User: The target is a carrier domain-containing protein from Streptomyces.

Target sequence: MPGRTPSSPSETPSADATPAGQQLARLCELFGQSLGTPCGPRDSLFDLGGDSLTVTRLISSVHRELAAELTFQDVIDHPSPHELAQLVGGAGRPPGDSP

Starting minibinder: ETLAELIEELVEVALSGDDEEDKKEYVEEIKEKAEKKKSDPKVELLLDMLFQLVDYYFKSDDDDEDSEDIKSSIKDIRDYLIDYVSDD

Predicted starting complex, target first:
């Protein structure tokens, strides 16, 4: 029973078709909120002045808003929204380099 | 004394209910020892973030909303650091 008024021109490609792309937009928002300044999809949060509290708040925000669990390691190893979006694919979608 | 042992002791003391002056003194001792063991940019980054979070935790009260999130992050960094440095 999900929405039945998808009148947007991007409805076809955005309807679960690109979970990473949809989460990328959300992650950019959450990064910006945690940093206090706009953050692009390939910007490192550390280049924009983020610190350990920024990472802490980002992890909390992602859990609350996207129902996804990140660790400090995830953010340290993938400090941009683009990279983290691939990890935040919803429950049960592991990133697929090696099992 | 290994870096992993120092990190475990630091976090145990930081998250305990011990006297704040004792904790701060211990943290300064650990920082000094850890600076001599920084041989890897990732170790340096994680240590700096751990020490920042410990400082934030000392400034927070138990009533502070961030306190639980900070504590969780301290434990995450501890586990990551220990795993990372024990690999070498």
């Amino acid at each position: 029973m999900p929405g039945r008024t998808p009148s947007s021109p991007s409805e076809t490609p955005s309807a679960d078709a690109t979970p990473a792309g949809q989460q990328l937009a959300r992650l950019c928002e959450l990064f910006g909120q945690s940093l206090g300044t706009p953050c692009g999809p390939r910007d490192s949060l550390f280049d924009l002045g983020g610190d350990s509290l920024t990472v802490t708040r980002l992890i909390s925000s992602v859990h609350r808003e996207l129902a996804a669990e990140l660790t400090f390691q995830d953010v340290i190893d993938h400090p941009s929204p683009h990279e983290l979006a691939q990890l935040v694919g919803g429950a049960g979608r592991p990133p697929g380099d090696s099992p | 004394e290994t870096l992993a042992e120092l990190i475990e002791e630091l976090v145990e003391v930081a998250l305990s209910g011990d006297d704040e002056e004792d904790k701060k003194e211990y943290v300064e001792e650990i920082k000094e020892k850890a600076e001599k063991k920084k041989s890897d940019p990732k170790v340096e980054l994680l240590l700096d973030m751990l020490f920042q979070l410990v400082d934030y935790y000392f400034k927070s009260d138990d009533d502070d909303e961030d306190s639980e999130d900070i504590k969780s992050s301290i434990k995450d960094i501890r586990d990551y650091l220990i795993d990372y440095v024990s690999d070498d």

Advisor: All structures and binding changes here come from computational prediction rather than measurement.

User: What do the binder mutations Gln52→His/Ile70→Tyr/Ile77→Trp do?

Advisor: Predicted binding is greatly reduced, with no reliable pose. Gln52, on helix 3, originally hydrogen-bonds to target Ser52, while Ile70 and Ile77, on helix 4, rest against target Leu53 and Phe72. Bulky rings may crowd these sites.

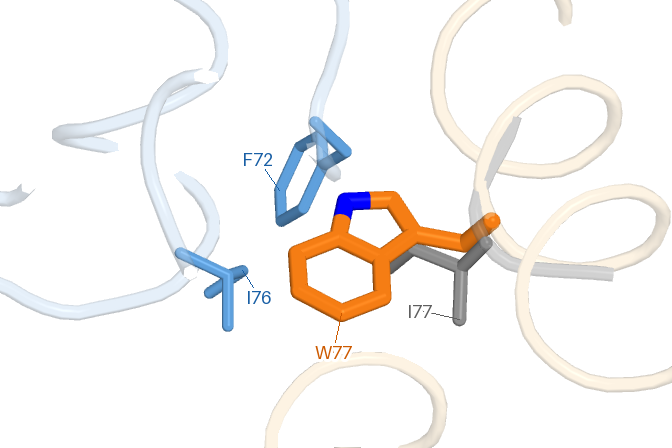
Ile77→Trp overlaid on the starting pose near target Phe72 and Ile76, with the old side chain gray, the new orange and target residues blue. Only one of the repeated predictions is pictured each time, with dashes for its possible hydrogen bonds; the description keeps to bonds found in a majority of the models.

User: And Met49→Gln/Leu53→His/Tyr56→Lys, on helix 3?

Advisor: This is predicted to bind worse, and the pose moves. Gln49 loses methionine's contacts with target Phe46, Val55, Phe72 and Ile76. His53 hydrogen-bonds to target Ser52 but leaves Phe72, and Lys56 lacks tyrosine's bond to target Asp51. Polar groups seem poor replacements for hydrophobic packing here.

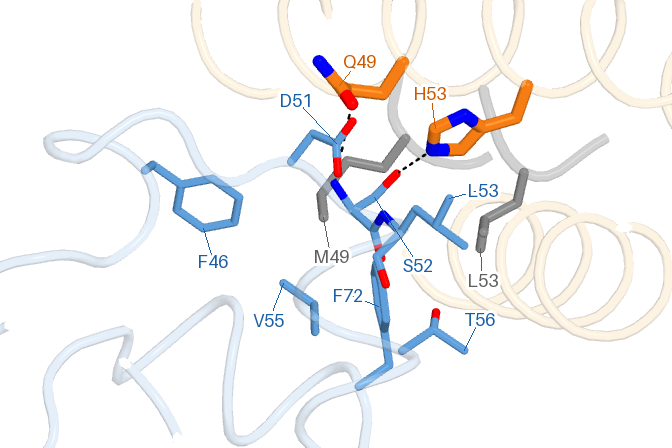
Met49→Gln/Leu53→His near target Phe46, Ser52 and Phe72.

User: What about Leu45→Tyr/Gln52→Arg/Tyr80→Glu?

Advisor: Predicted binding falls sharply, and the placement is uncertain. In the starting design, Leu45 and Tyr80 both touch target Ile76, and Tyr80 hydrogen-bonds to target Asp77, which might repel a glutamate.

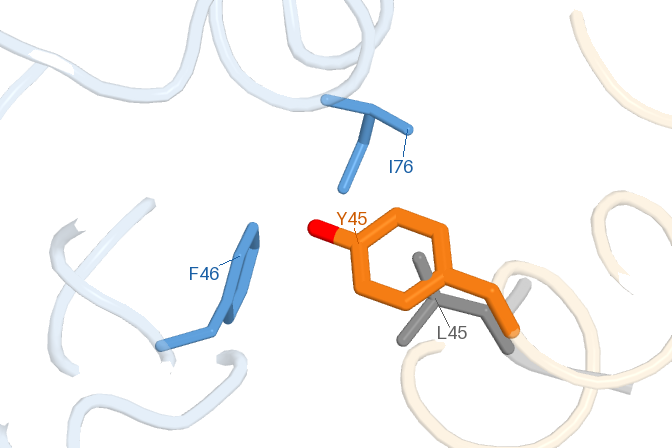
Leu45→Tyr overlaid on the starting pose near target Phe46 and Ile76.

User: Next is Tyr56→His/Ser73→His/Tyr80→Thr.

Advisor: It is predicted to bind much worse, without a dependable pose. Both tyrosines that bond to target aspartates are gone. Ser73 normally sits against target Thr56 and Phe72, hydrogen-bonding to the threonine, and histidine may be too large there.

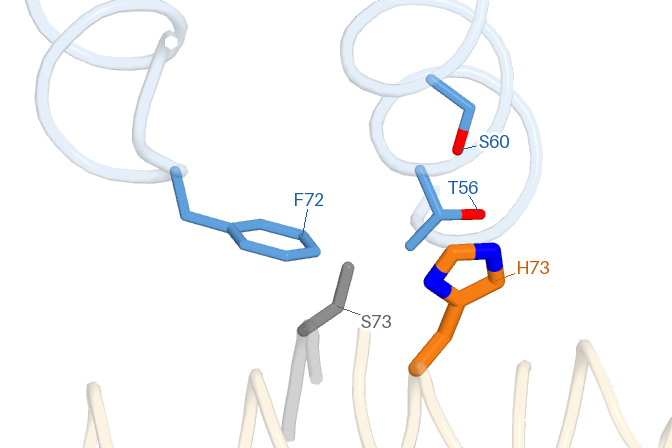
Ser73→His near target Thr56, Ser60 and Phe72.

User: How does Leu53→Ile/Asp66→Arg/Tyr80→His fare?

Advisor: Predicted binding is strongly reduced, and no trustworthy arrangement emerges. Asp66 forms a salt bridge with target Arg57, so reversing its charge could cause repulsion. Reshaping Leu53 beside target Phe72, or losing Tyr80, may also contribute.

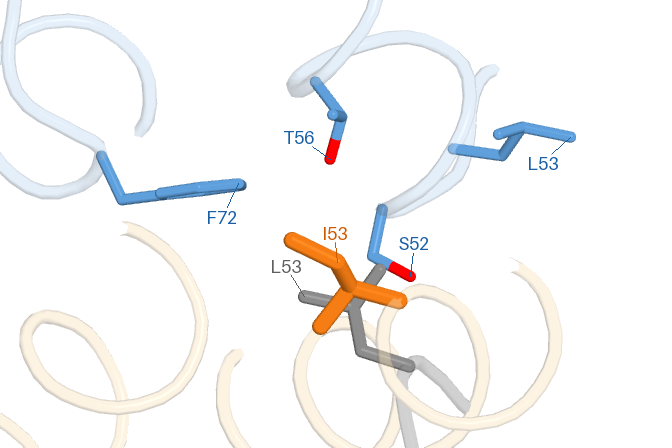
Leu53→Ile near target Ser52, Thr56 and Phe72.

User: And Glu8→Tyr/Gln52→Ile/Asp76→Gln?

Advisor: Predicted binding is essentially unchanged, so the starting design remains the running best. Gln76 reaches target Phe72 and hydrogen-bonds to its backbone, where aspartate only grazes it. Ile52 touches target Asp51 but gives up the bonds to target Ser52, and Tyr56 loses its bond to Asp51. Gains and losses may cancel. Position 8 makes no lasting contact.

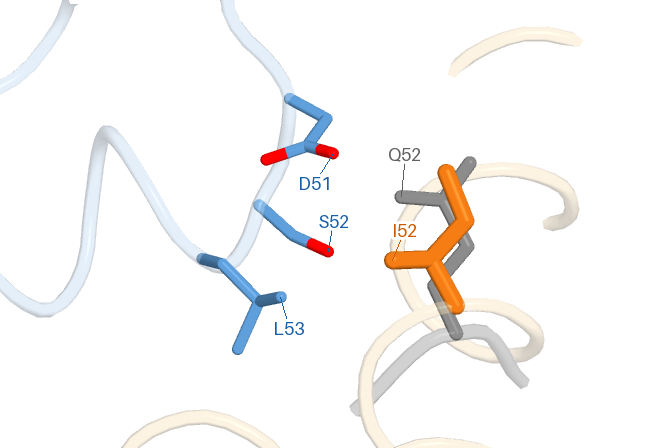
Gln52→Ile near target Asp51, Ser52 and Leu53.

User: What about Leu45→His/Asp76→Gln/Ile77→Leu?

Advisor: Predicted binding is improved, making this the running best. His45 lies against target Phe46 instead of Ile76, and Leu77 keeps the contact with target Phe72. Gln76 touches target Thr71 and again bonds to the Phe72 backbone, plausibly through its longer reach and donor amide. This step cannot apportion the credit.

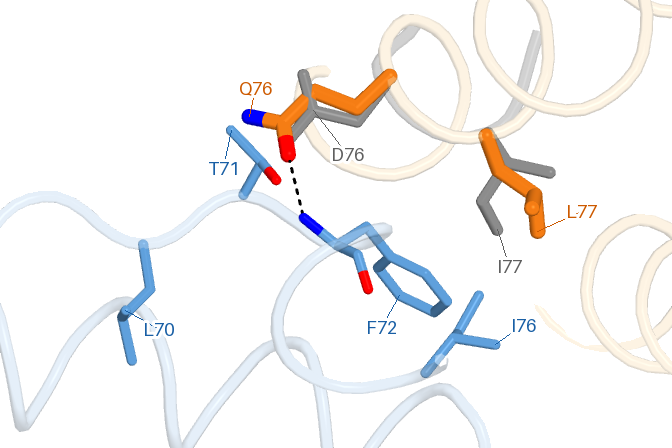
Asp76→Gln/Ile77→Leu near target Thr71, Phe72 and Ile76.

User: Building on that, what does Leu46→Phe/Ser73→Thr/Leu77→Ala do?

Advisor: It is predicted to bind worse. Phe46 still meets target Ile76, but Thr73 lacks serine's hydrogen bond to target Thr56, and Tyr80 loses its bond to target Asp77. Ala77 touches target Phe72, though probably covering less of it.

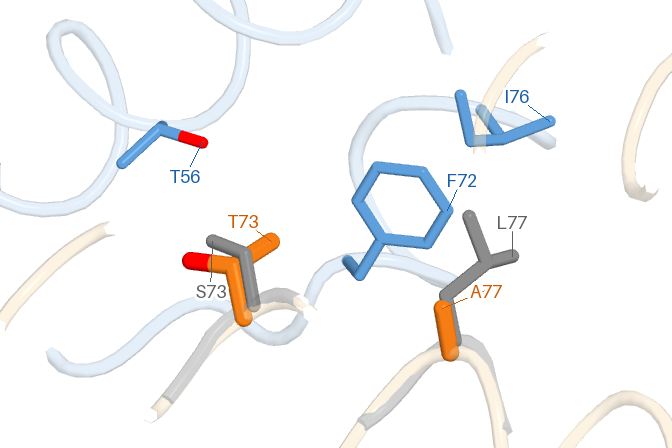
Ser73→Thr/Leu77→Ala near target Thr56, Phe72 and Ile76.

User: And Leu46→Phe/Asp69→Lys/Tyr80→Leu?

Advisor: Predicted binding drops steeply. Lys69 loses aspartate's hydrogen bond to target Ser60 and brings positive charge near target Arg64. Phe46 stays on target Ile76, but Leu80 retains only target Gln73, losing Ile76 and Asp77. The salt bridge from binder Lys42 to Asp77 also disappears.

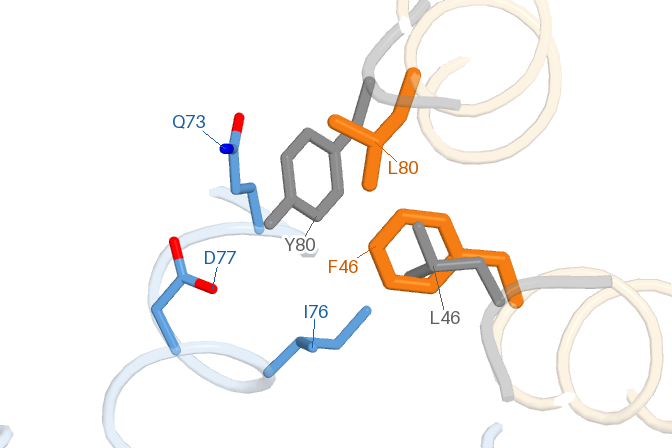
Tyr80→Leu/Leu46→Phe near target Gln73, Ile76 and Asp77.

User: How about Lys42→Glu/Leu53→Pro/Tyr80→Met?

Advisor: This is predicted to bind far worse, in a displaced pose. Glu42 cannot pair with target Asp77, and Pro53 and Met80 only brush the surface. Proline may distort helix 3, whose residues Leu46, Met49 and Tyr56 also lose contacts.

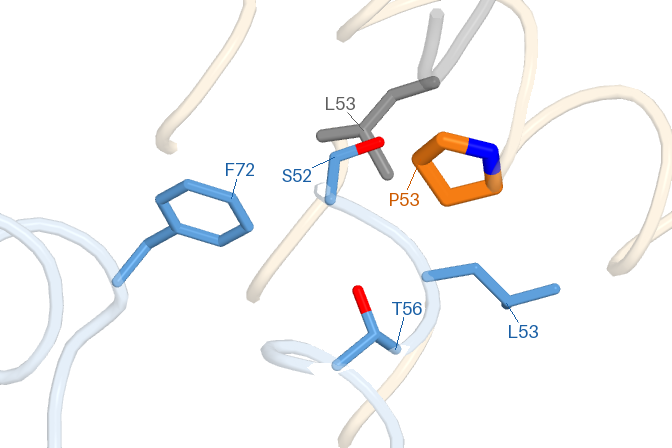
Leu53→Pro near target Ser52, Thr56 and Phe72.

User: What happens with Met49→Lys/Ser73→Asp/Gln76→Glu?

Advisor: Predicted binding is heavily reduced, with the pose unresolved. All these positions border target Phe72 in the running best, and burying charges against that hydrophobic patch is likely costly.

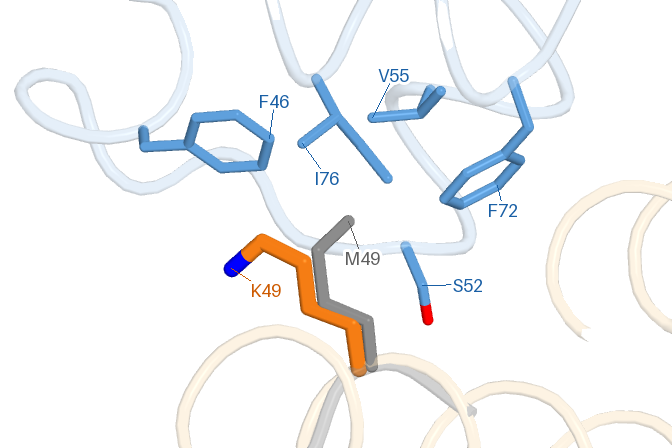
Met49→Lys overlaid on the earlier pose near target Phe46, Phe72 and Ile76.

User: And Asp18→Leu/Leu46→Met/Asp66→Glu?

Advisor: This is predicted to bind better and becomes the running best. Met46 keeps the contact with target Ile76, and Glu66 keeps the salt bridge to target Arg57. Loop position 18 has no stable contact, and Ser73 stops packing against target Thr56 while keeping its hydrogen bond. Longer side chains may fit more comfortably, but the contacts do not explain the gain.

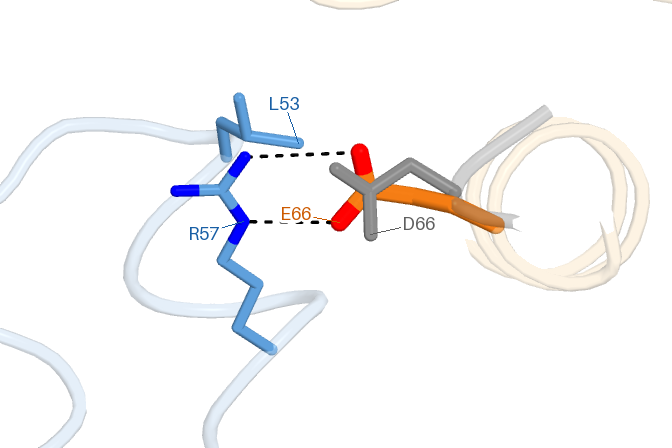
Asp66→Glu near target Leu53 and Arg57.

User: From there, what does Leu53→Ser/Ser73→Trp/Leu77→Glu do?

Advisor: Predicted binding is much reduced, with no credible placement. Both leucines that cover target Phe72 become polar, and tryptophan probably overfills the serine's space beside target Thr56.

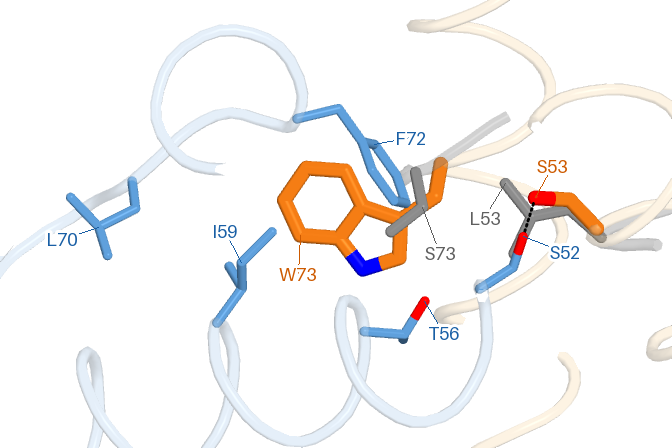
Ser73→Trp/Leu53→Ser near target Ser52, Thr56 and Phe72.

User: What about Lys42→Glu/Leu53→Pro/Tyr56→Gln?

Advisor: It is predicted to bind far worse, and its position is unclear. The charge reversal facing target Asp77 and the mid-helix proline recur, now without the tyrosine that spans target Asp51 and Leu53. Any of these could matter.

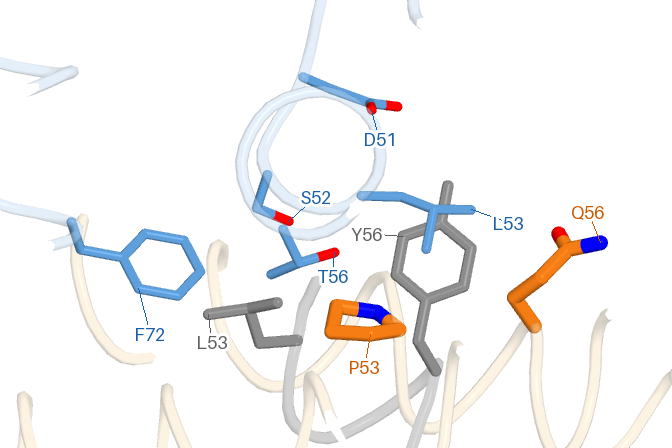
Leu53→Pro/Tyr56→Gln near target Asp51, Leu53 and Phe72.

User: And Tyr57→Arg/Ser86→Leu/Asp88→Asn?

Advisor: Predicted binding is improved, giving a new running best. None of these positions, in helix 3, helix 4 and the tail, holds a contact with the target before or after. The effect could be indirect, perhaps through folding or overall charge.

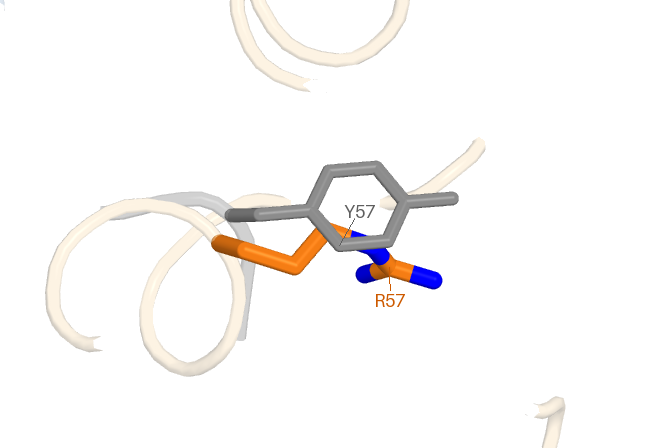
Tyr57→Arg, with no target residue close enough to draw.

User: How does Glu66→Asp/Gln76→Glu/Tyr80→Arg fare?

Advisor: Predicted binding is greatly reduced. Asp66 still pairs with target Arg57, but Glu76, lacking the amide, loses its hold on target Phe72. Arg80 hydrogen-bonds to target Gln73 yet loses tyrosine's packing and, despite its positive charge, does not pair with target Asp77.

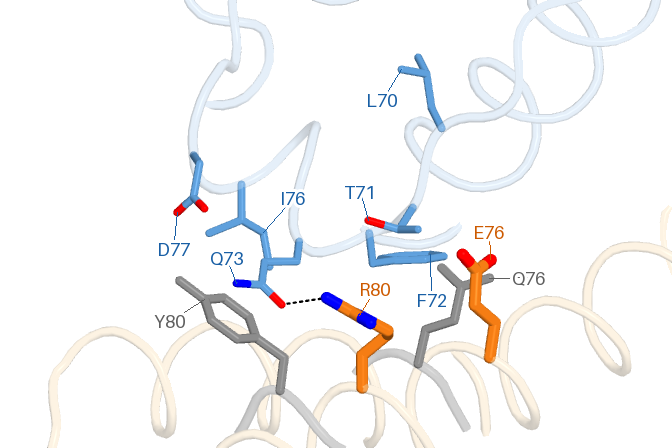
Tyr80→Arg/Gln76→Glu near target Phe72, Gln73, Ile76 and Asp77.

User: Which design is best overall?

Advisor: The one carrying Asp18→Leu/Leu45→His/Leu46→Met/Tyr57→Arg/Asp66→Glu/Asp76→Gln/Ile77→Leu/Ser86→Leu/Asp88→Asn. It is predicted to bind far better than the start, with a confidently modelled interface.

Final sequence: ETLAELIEELVEVALSGLDEEDKKEYVEEIKEKAEKKKSDPKVEHMLDMLFQLVDYRFKSDDDDEESEDIKSSIKQLRDYLIDYVLDN

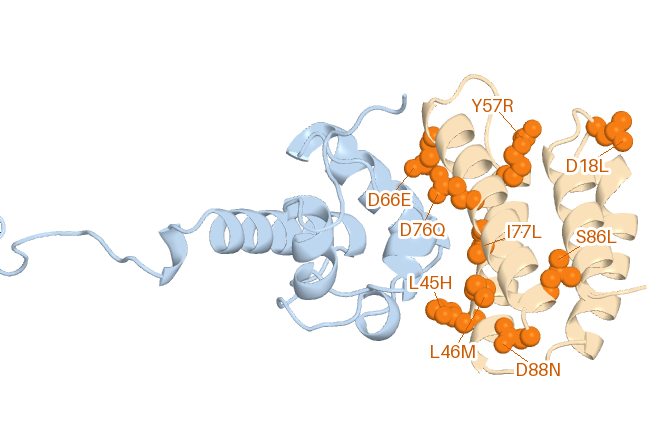
The final complex, with the target pale blue, the binder pale orange and side chains differing from the start as orange spheres.

User: What does this target want from a binder?

Advisor: The predictions favor hydrophobic side chains from helices 3 and 4 around target Phe72 and Ile76, supplied by binder Met46, Met49, Leu53 and Leu77. Nearby, binder His45 meets target Phe46, and Ile70 meets target Leu53.

They also favor matched polar partners: binder Lys42 and Tyr80 for target Asp77, Tyr56 for Asp51, Glu66 for Arg57, a small Ser73 for Thr56, and Gln76 for the Phe72 backbone. Binder Gln52 bonds to target Ser52 but appears more replaceable.

They disfavor charges against the hydrophobic patch, bulk at binder position 73, proline at 53, reversed salt-bridge charges and replacing Tyr56 or Tyr80. Every step combines mutations, so these individual preferences remain inferences.